Reading a minibinder interface, side chain by side chain

The surface this binder covers is mostly helical, a stretch of glutamines, alanines and serines with a leucine near one end and an aspartate-bearing loop near the other. It belongs to a nuclear transport factor 2 family protein from Burkholderiales, and the 65-residue minibinder meets it with two helices. All structures and binding changes here are computed, with nothing measured in the lab.

Target sequence: MSPMSAQHPAQHQAESKAQVQPQNLALLQQQVRSAETAFAASMAQRDHAAFNQFLSEEAVFFSEDKVLRGKSQVAEGWRPYFLKSQAPFSWAADQIEVLASGTLAHSSGPVYNAKGKLIARFSSIWRLEAEGSWRIIFDKGNEVCDCSDK

Starting binder: NERILKIFNTMRTALSLLTMAIKRAIRERAEREGDPDAARKLRAVDAAAARIRRAMDELLLLLQQ

Modelled complex:
Amino acid sequence: MSPMSAQHPAQHQAESKAQVQPQNLALLQQQVRSAETAFAASMAQRDHAAFNQFLSEEAVFFSEDKVLRGKSQVAEGWRPYFLKSQAPFSWAADQIEVLASGTLAHSSGPVYNAKGKLIARFSSIWRLEAEGSWRIIFDKGNEVCDCSDK
Amino acid sequence: NERILKIFNTMRTALSLLTMAIKRAIRERAEREGDPDAARKLRAVDAAAARIRRAMDELLLLLQQ
Repeated sequence: MSPMSAQHPAQHQAESKAQVQPQNLALLQQQVRSAETAFAASMAQRDHAAFNQFLSEEAVFFSEDKVLRGKSQVAEGWRPYFLKSQAPFSWAADQIEVLASGTLAHSSGPVYNAKGKLIARFSSIWRLEAEGSWRIIFDKGNEVCDCSDK
Repeated sequence: NERILKIFNTMRTALSLLTMAIKRAIRERAEREGDPDAARKLRAVDAAAARIRRAMDELLLLLQQ
């Protein structure tokens, strides 16, 4: 019965002053790709201050044994990764999708250790904040599984 | 349009990398020599980069009538 198709562009436009239209989604995808690339570059360049500027004030990062909540906790929890001259890992997005509303995006891709070995995939959620910047609100890495069956 | 979109992506990424490099230089100089104005300079860099990003996005929007 009903058209269960995806949200129509006209409905989307009625809700946003930002004028997000289908062609603007391609632009927004480019903005998020650039933001993720620059975010990854902050680790490669050993620049903790730059890393922190990509964080939303309410960012949530999942670590193995706890959740880091808020920009301050994330910044402090990640500081050890910036102490040595060689970055402990690198990453790049190979998938980026922006919501039709234009306010949120998901990016994901491979994570490599310092020796170039694939060790995980990351998943990040970015939000377009009021000042016009994309900031990370959620981030999680999932290890590439070598698991033996139990 | 694919070629033009690739050029815009490259330019936006380069602007972000340039912004990071300039801000790092400002921070490192302030750390070495002191600069009570460093915070204002860092905000000014961000503001300038934002203006450039907006102008670039306006160009792309003209293409995507």

Each candidate is made from, and compared with, the best design so far, called the parent. Substitutions carry forward only when the candidate improves on it.

Can I order M20Q without worrying about losing binding? No, predicted binding drops sharply. The binder's Met20, on its first helix, rests against the target's Ser42 and Ala50, and with glutamine no reliable complex emerges. A polar amide probably suits this patch less than a greasy methionine does.

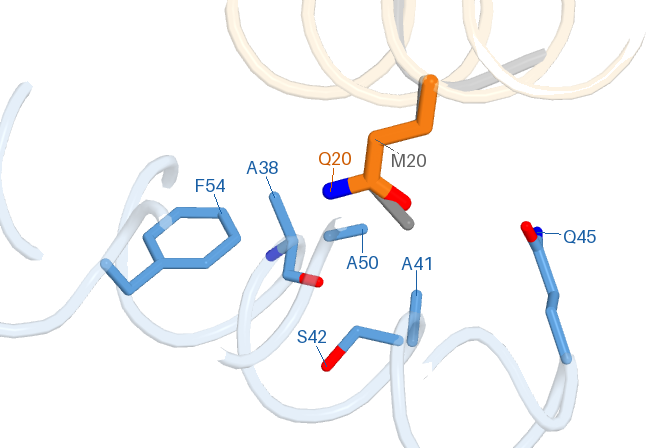
M20Q laid onto the parent's pose near target Ser42, Ala50 and Phe54, with the old side chain gray, the new one orange and target residues blue. Here and below, any dashes link polar atoms that lie close in one sampled model; the text goes by what most predictions agree on, which may be fewer bonds.

Is D57A a good idea or a bad idea for binding? A bad one, with a large predicted loss. Asp57, on the binder's second helix, touches target Leu27 and hydrogen-bonds to Gln31. Alanine cannot make that bond, and the binder's placement becomes uncertain.

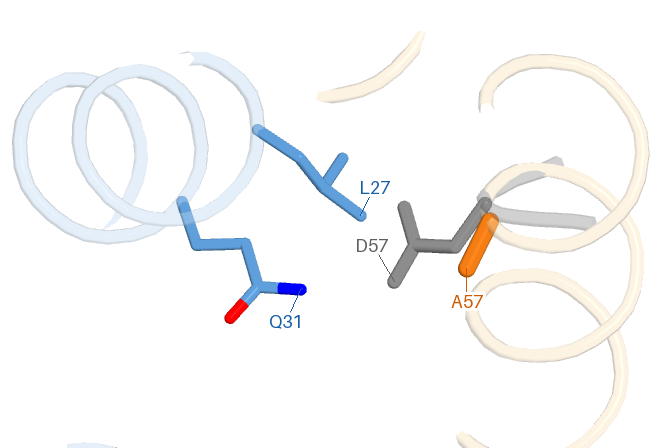
D57A laid onto the parent's pose, beside target Leu27 and Gln31.

Could N9L boost affinity for the target? No, it likely reduces it greatly. Asn9, on the binder's first helix, hydrogen-bonds to target Ser34. Leucine is similar in size but lacks the polar group, which may be why this candidate finds no convincing fit.

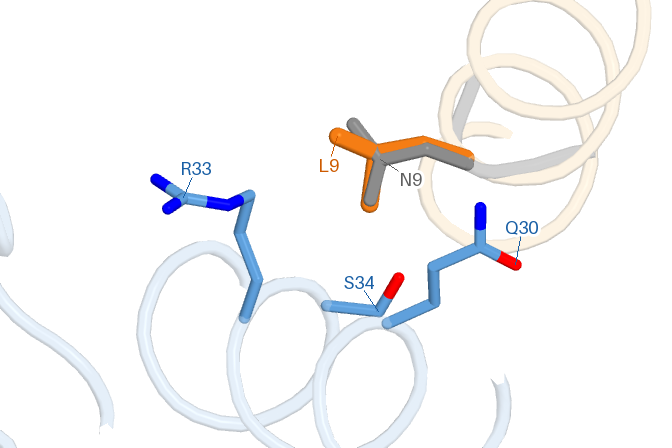
N9L laid onto the parent's pose, near target Gln30, Arg33 and Ser34.

I only have budget for variants that improve binding. Does S16L qualify? It does, and predicted binding rises a great deal. In the binder's first helix, Ser16 only grazes target Ala38, whereas leucine settles against both Ser34 and Ala38, plausibly filling space above these small residues. Binder Leu17 also gains contact with Ala38, and Met20 with target Phe54. This becomes the parent.

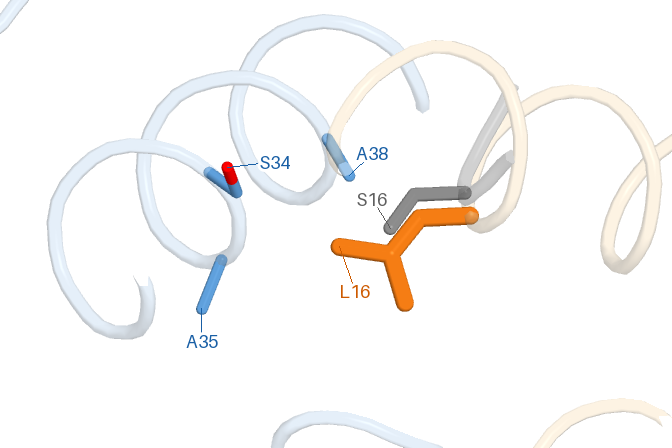
S16L with target Ser34, Ala35 and Ala38.

Is Q64M safe to order? Yes, binding is predicted to improve. Near the end of the binder's second helix, methionine lies against target Gln23 just as glutamine does. Binder Phe8 gains contact with target Leu27 and Gln30, though nothing local clearly explains the benefit. Q64M joins S16L in the parent.

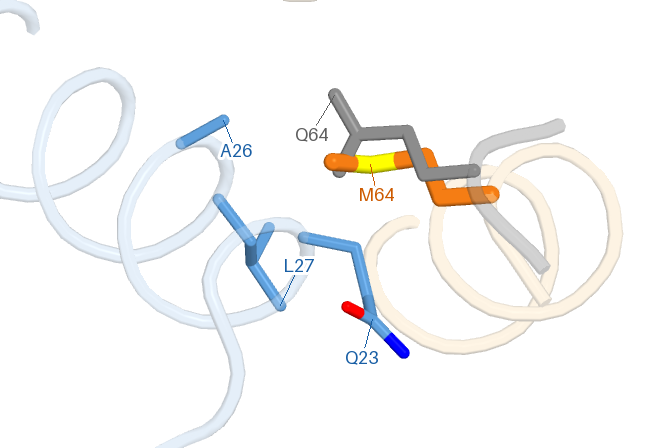
Q64M with target Gln23, Ala26 and Leu27.

What about D57Y, good idea or bad? Bad, as modelled binding falls steeply. Tyrosine keeps the contact with target Leu27 but gives up the hydrogen bond to Gln31, and binder Phe8 loses target Gln30. The ring may be too bulky here.

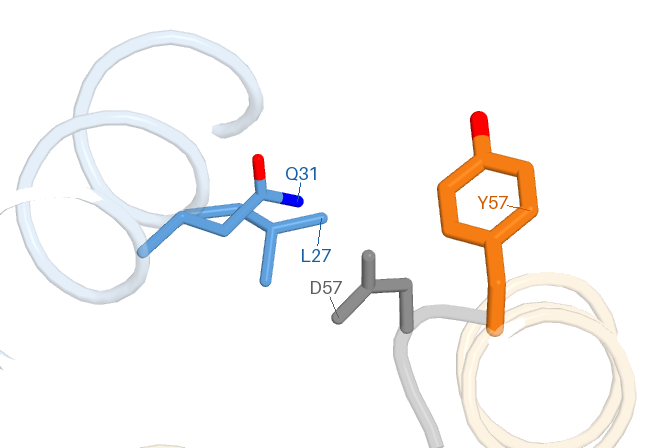
D57Y with target Leu27 and Gln31.

Could L61I strengthen binding? No, it likely stays level. Leu61, on the binder's second helix, touches target Asn24 and Leu27. Isoleucine keeps only Leu27, suggesting that the Asn24 contact matters little.

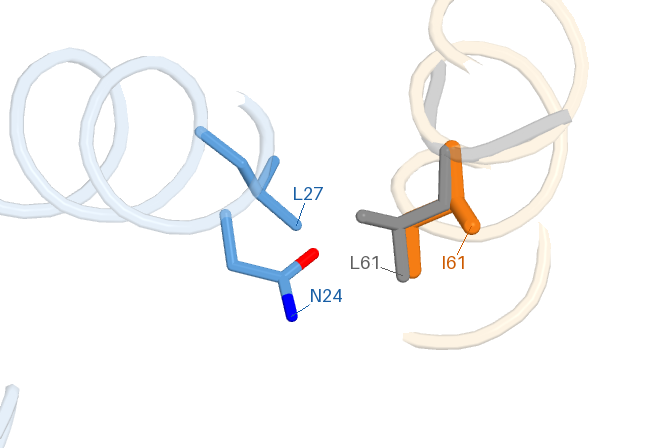
L61I with target Asn24 and Leu27.

Does R24E/D57F earn a place in the budget? It doesn't, because predicted binding plunges. The binder's Arg24 hydrogen-bonds to the backbone of target Gln45 and lies against Asp47. Glutamate would bring like charges together, while phenylalanine at 57 cannot bond to target Gln31. No dependable complex is modelled, and either substitution could be responsible.

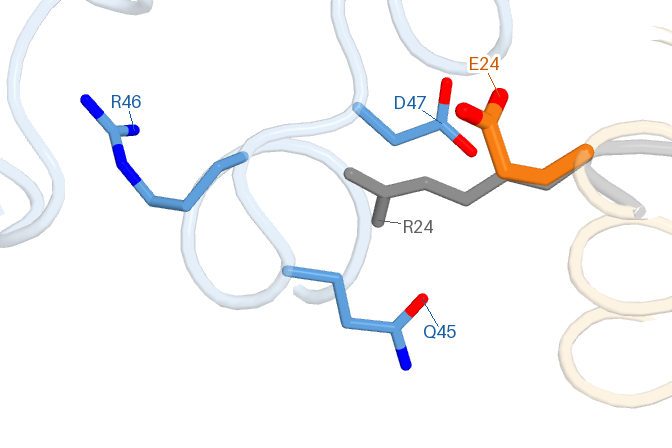
R24E laid onto the parent's pose, near target Gln45, Arg46 and Asp47.

Can I order R12H/R24Y without risking binding? No, a large drop is expected. Binder Arg12 spans target Gln31 and Ser34, while the shorter histidine hydrogen-bonds to Ser34 but leaves Gln31. Tyrosine at 24 loses the bond to target Gln45 and only brushes Asp47. The two effects cannot be separated.

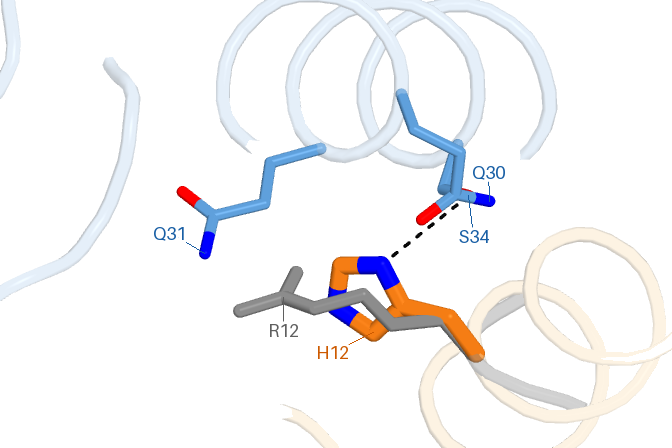
R12H with target Gln30, Gln31 and Ser34.

Is L17F a good idea for binding? No, predicted affinity falls a long way. Binder Leu17 sits on target Ala38, and phenylalanine adds Ala41, but binder Met20 loses its own contact with Ala38. The larger ring may disturb an already close fit.

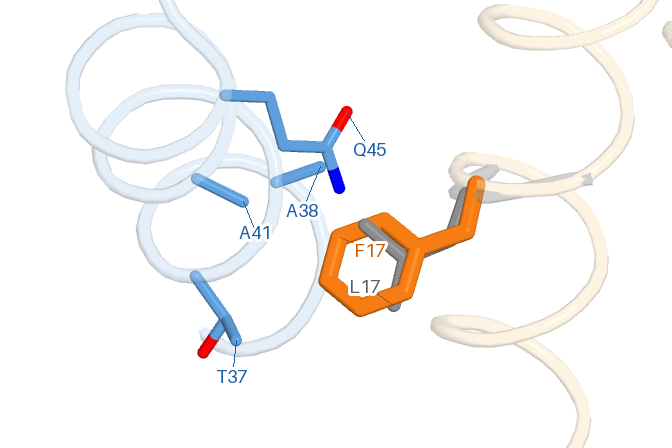
L17F with target Thr37, Ala38, Ala41 and Gln45.

Might T13Q raise affinity? No, it likely lowers it severely. Thr13, on the binder's first helix, nestles against target Thr37, and the glutamine candidate cannot be placed with confidence. There may be too little room for a longer side chain.

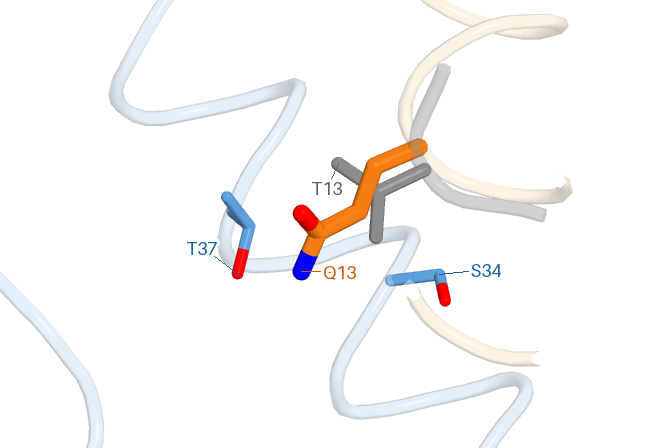
T13Q with target Ser34 and Thr37.

If I pay only for improvements, does D57N/L61A qualify? It doesn't, as computed binding goes down. Asparagine at 57 loses target Leu27 and merely skims Gln31, while alanine at 61 lets go of Asn24 and Leu27. Both loosen the second helix's contact, so neither takes the blame alone.

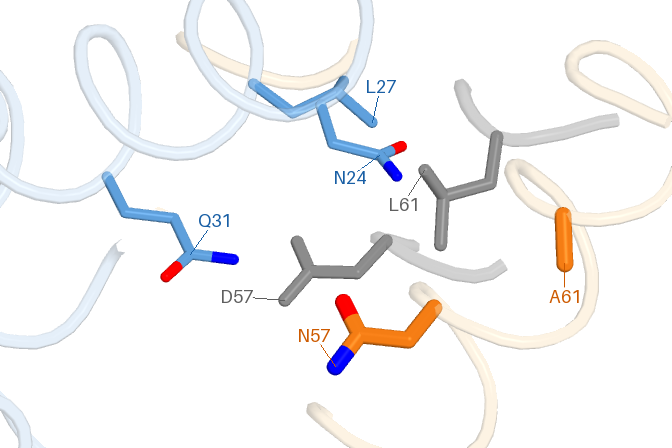
D57N/L61A with target Asn24, Leu27 and Gln31.

Can I order L5V/D57E and count on keeping binding? No, binding likely drops. Valine at binder position 5 meets target Gln30 more fully than leucine does, but glutamate at 57 loses target Leu27 and the bond to Gln31. Binder Phe8 also loses its contacts. Keeping the negative charge may not be enough, although the valine could contribute to the loss.

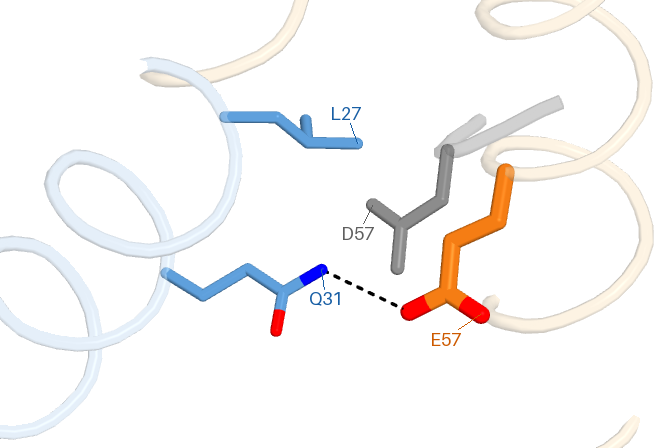
D57E with target Leu27 and Gln31.

Is F8Y/L62R a good idea or a bad one? A good one, since predicted affinity rises. Tyrosine keeps phenylalanine's contacts with target Leu27 and Gln30, and also reaches and hydrogen-bonds to Gln31. Nearby, binder Leu5 gains target Ala26 and Gln30. Position 62 makes no lasting target contact before or after, so tyrosine looks the likelier cause, but no candidate isolates it. Both substitutions enter the parent.

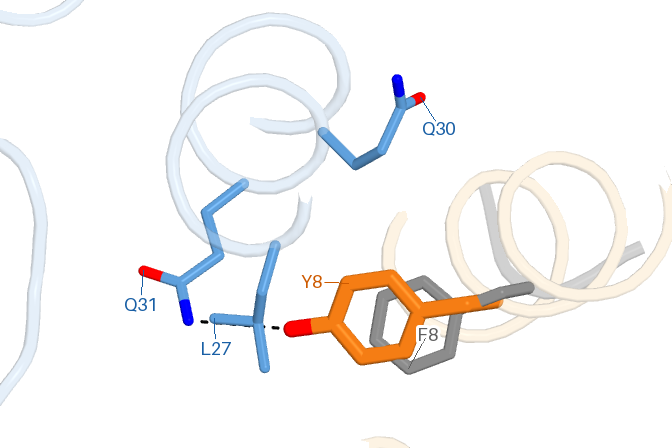
F8Y with target Leu27, Gln30 and Gln31.

Could R24K/R53K boost binding? No, it likely holds level. Lysine at 24 keeps the positive charge and the bond to target Gln45's backbone, though not the Asp47 contact. At binder position 53, a bond to the backbone of target Glu131 gives way to a faint touch on Ser133. The parent keeps its arginines.

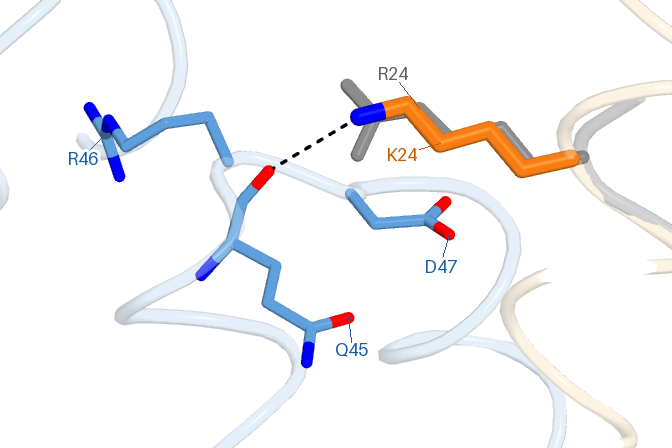
R24K with target Gln45, Arg46 and Asp47.

Does T13H qualify for my budget? It doesn't, with predicted binding far lower. Histidine preserves the hydrogen bond that Thr13 makes to target Ser34 in this parent, but loses Thr37. Binder Leu5 and Tyr8 shed contacts too, as though the ring nudges the first helix out of place.

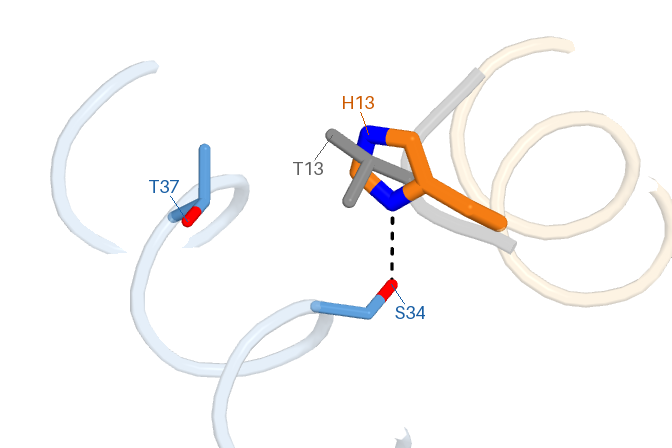
T13H with target Ser34 and Thr37.

Can I order L61E without worry? Yes, predicted binding holds steady. Glutamate scarcely reaches target Leu27, where leucine rests, and binder Asp57 loses its hold on Leu27 and Gln31. This parent appears to tolerate looser contact here, but without a gain the substitution is left behind.

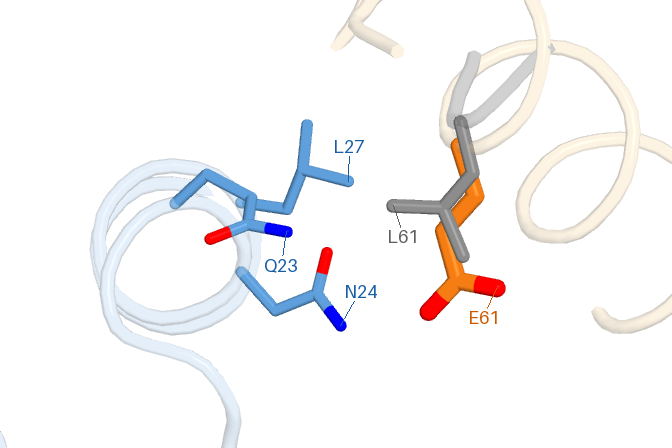
L61E with target Gln23, Asn24 and Leu27.

And L17W, good idea or bad? Bad, with much weaker binding expected. Tryptophan spreads from target Ala38 to Ala41, Ser42, Gln45, Asp47 and Ala50. Meanwhile binder Tyr8 loses target Leu27 and its bond to Gln31. As with phenylalanine, extra bulk seems to buy local contact at the expense of fit elsewhere.

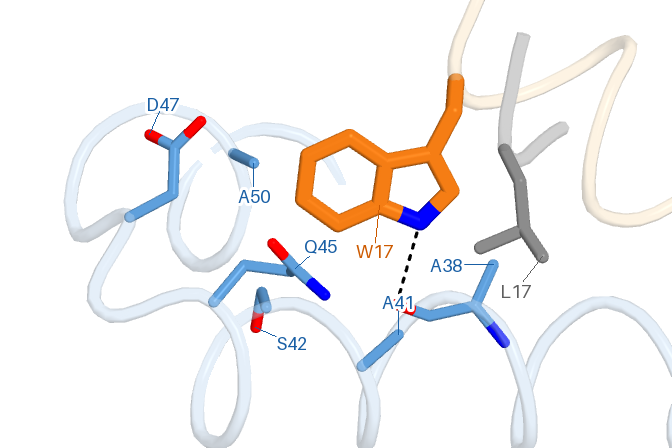
L17W with target Ala38, Ala41, Ser42, Gln45, Asp47 and Ala50.

Could D57G improve affinity? No, it likely stays about the same. Glycine gives up the bond to target Gln31 and hardly meets Leu27, while binder Arg12 gains hydrogen bonds to Ser34 and the Gln31 backbone. Perhaps Asp57 matters less once Tyr8 can engage Gln31, but glycine is untested in the earlier parents, so that remains an inference.

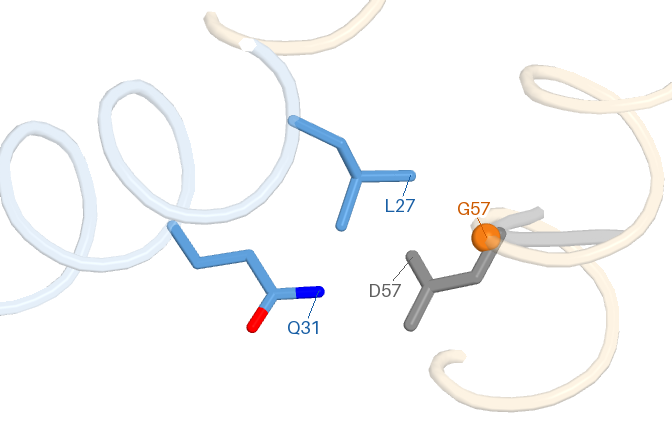
D57G with target Leu27 and Gln31.

The best design in the series is F8Y/S16L/L62R/Q64M, which is predicted to bind far better than the start.

Final binder: NERILKIYNTMRTALLLLTMAIKRAIRERAEREGDPDAARKLRAVDAAAARIRRAMDELLLRLMQ

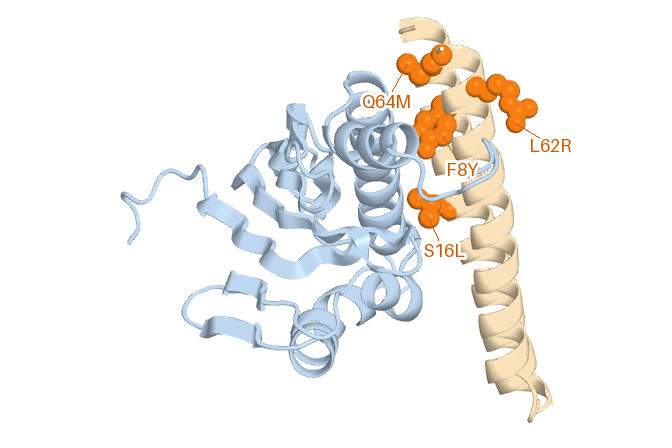
The final complex, with the target pale blue, the binder pale orange and the F8Y/S16L/L62R/Q64M side chains as orange spheres.

For this target, the predictions favor a first helix with a nonpolar middle: Leu16, Leu17 and Met20 covering the small side chains around target Ala38. Leucine at 16 brings the largest predicted gain, while aromatic rings at 17 and glutamine at 20 are costly. Beside target Ser34, the compact, polar Asn9 and Thr13 fare much better than leucine at 9 or longer side chains at 13.

Toward the target's Asp47 loop, the favored binder offers positive charge, with arginine or lysine at 24 and a salt bridge from Arg27, a position never varied. Around target Leu27 and Gln31 it places Tyr8 and Arg12, with Met64 on Gln23 nearby. Binder position 61 tolerates isoleucine or glutamate. Aspartate is the safest choice at 57, where aromatic rings are best avoided and glycine is tolerated in the Tyr8 parent. Throughout, the predictions favor side chains sized to their site over those that simply touch more of the target.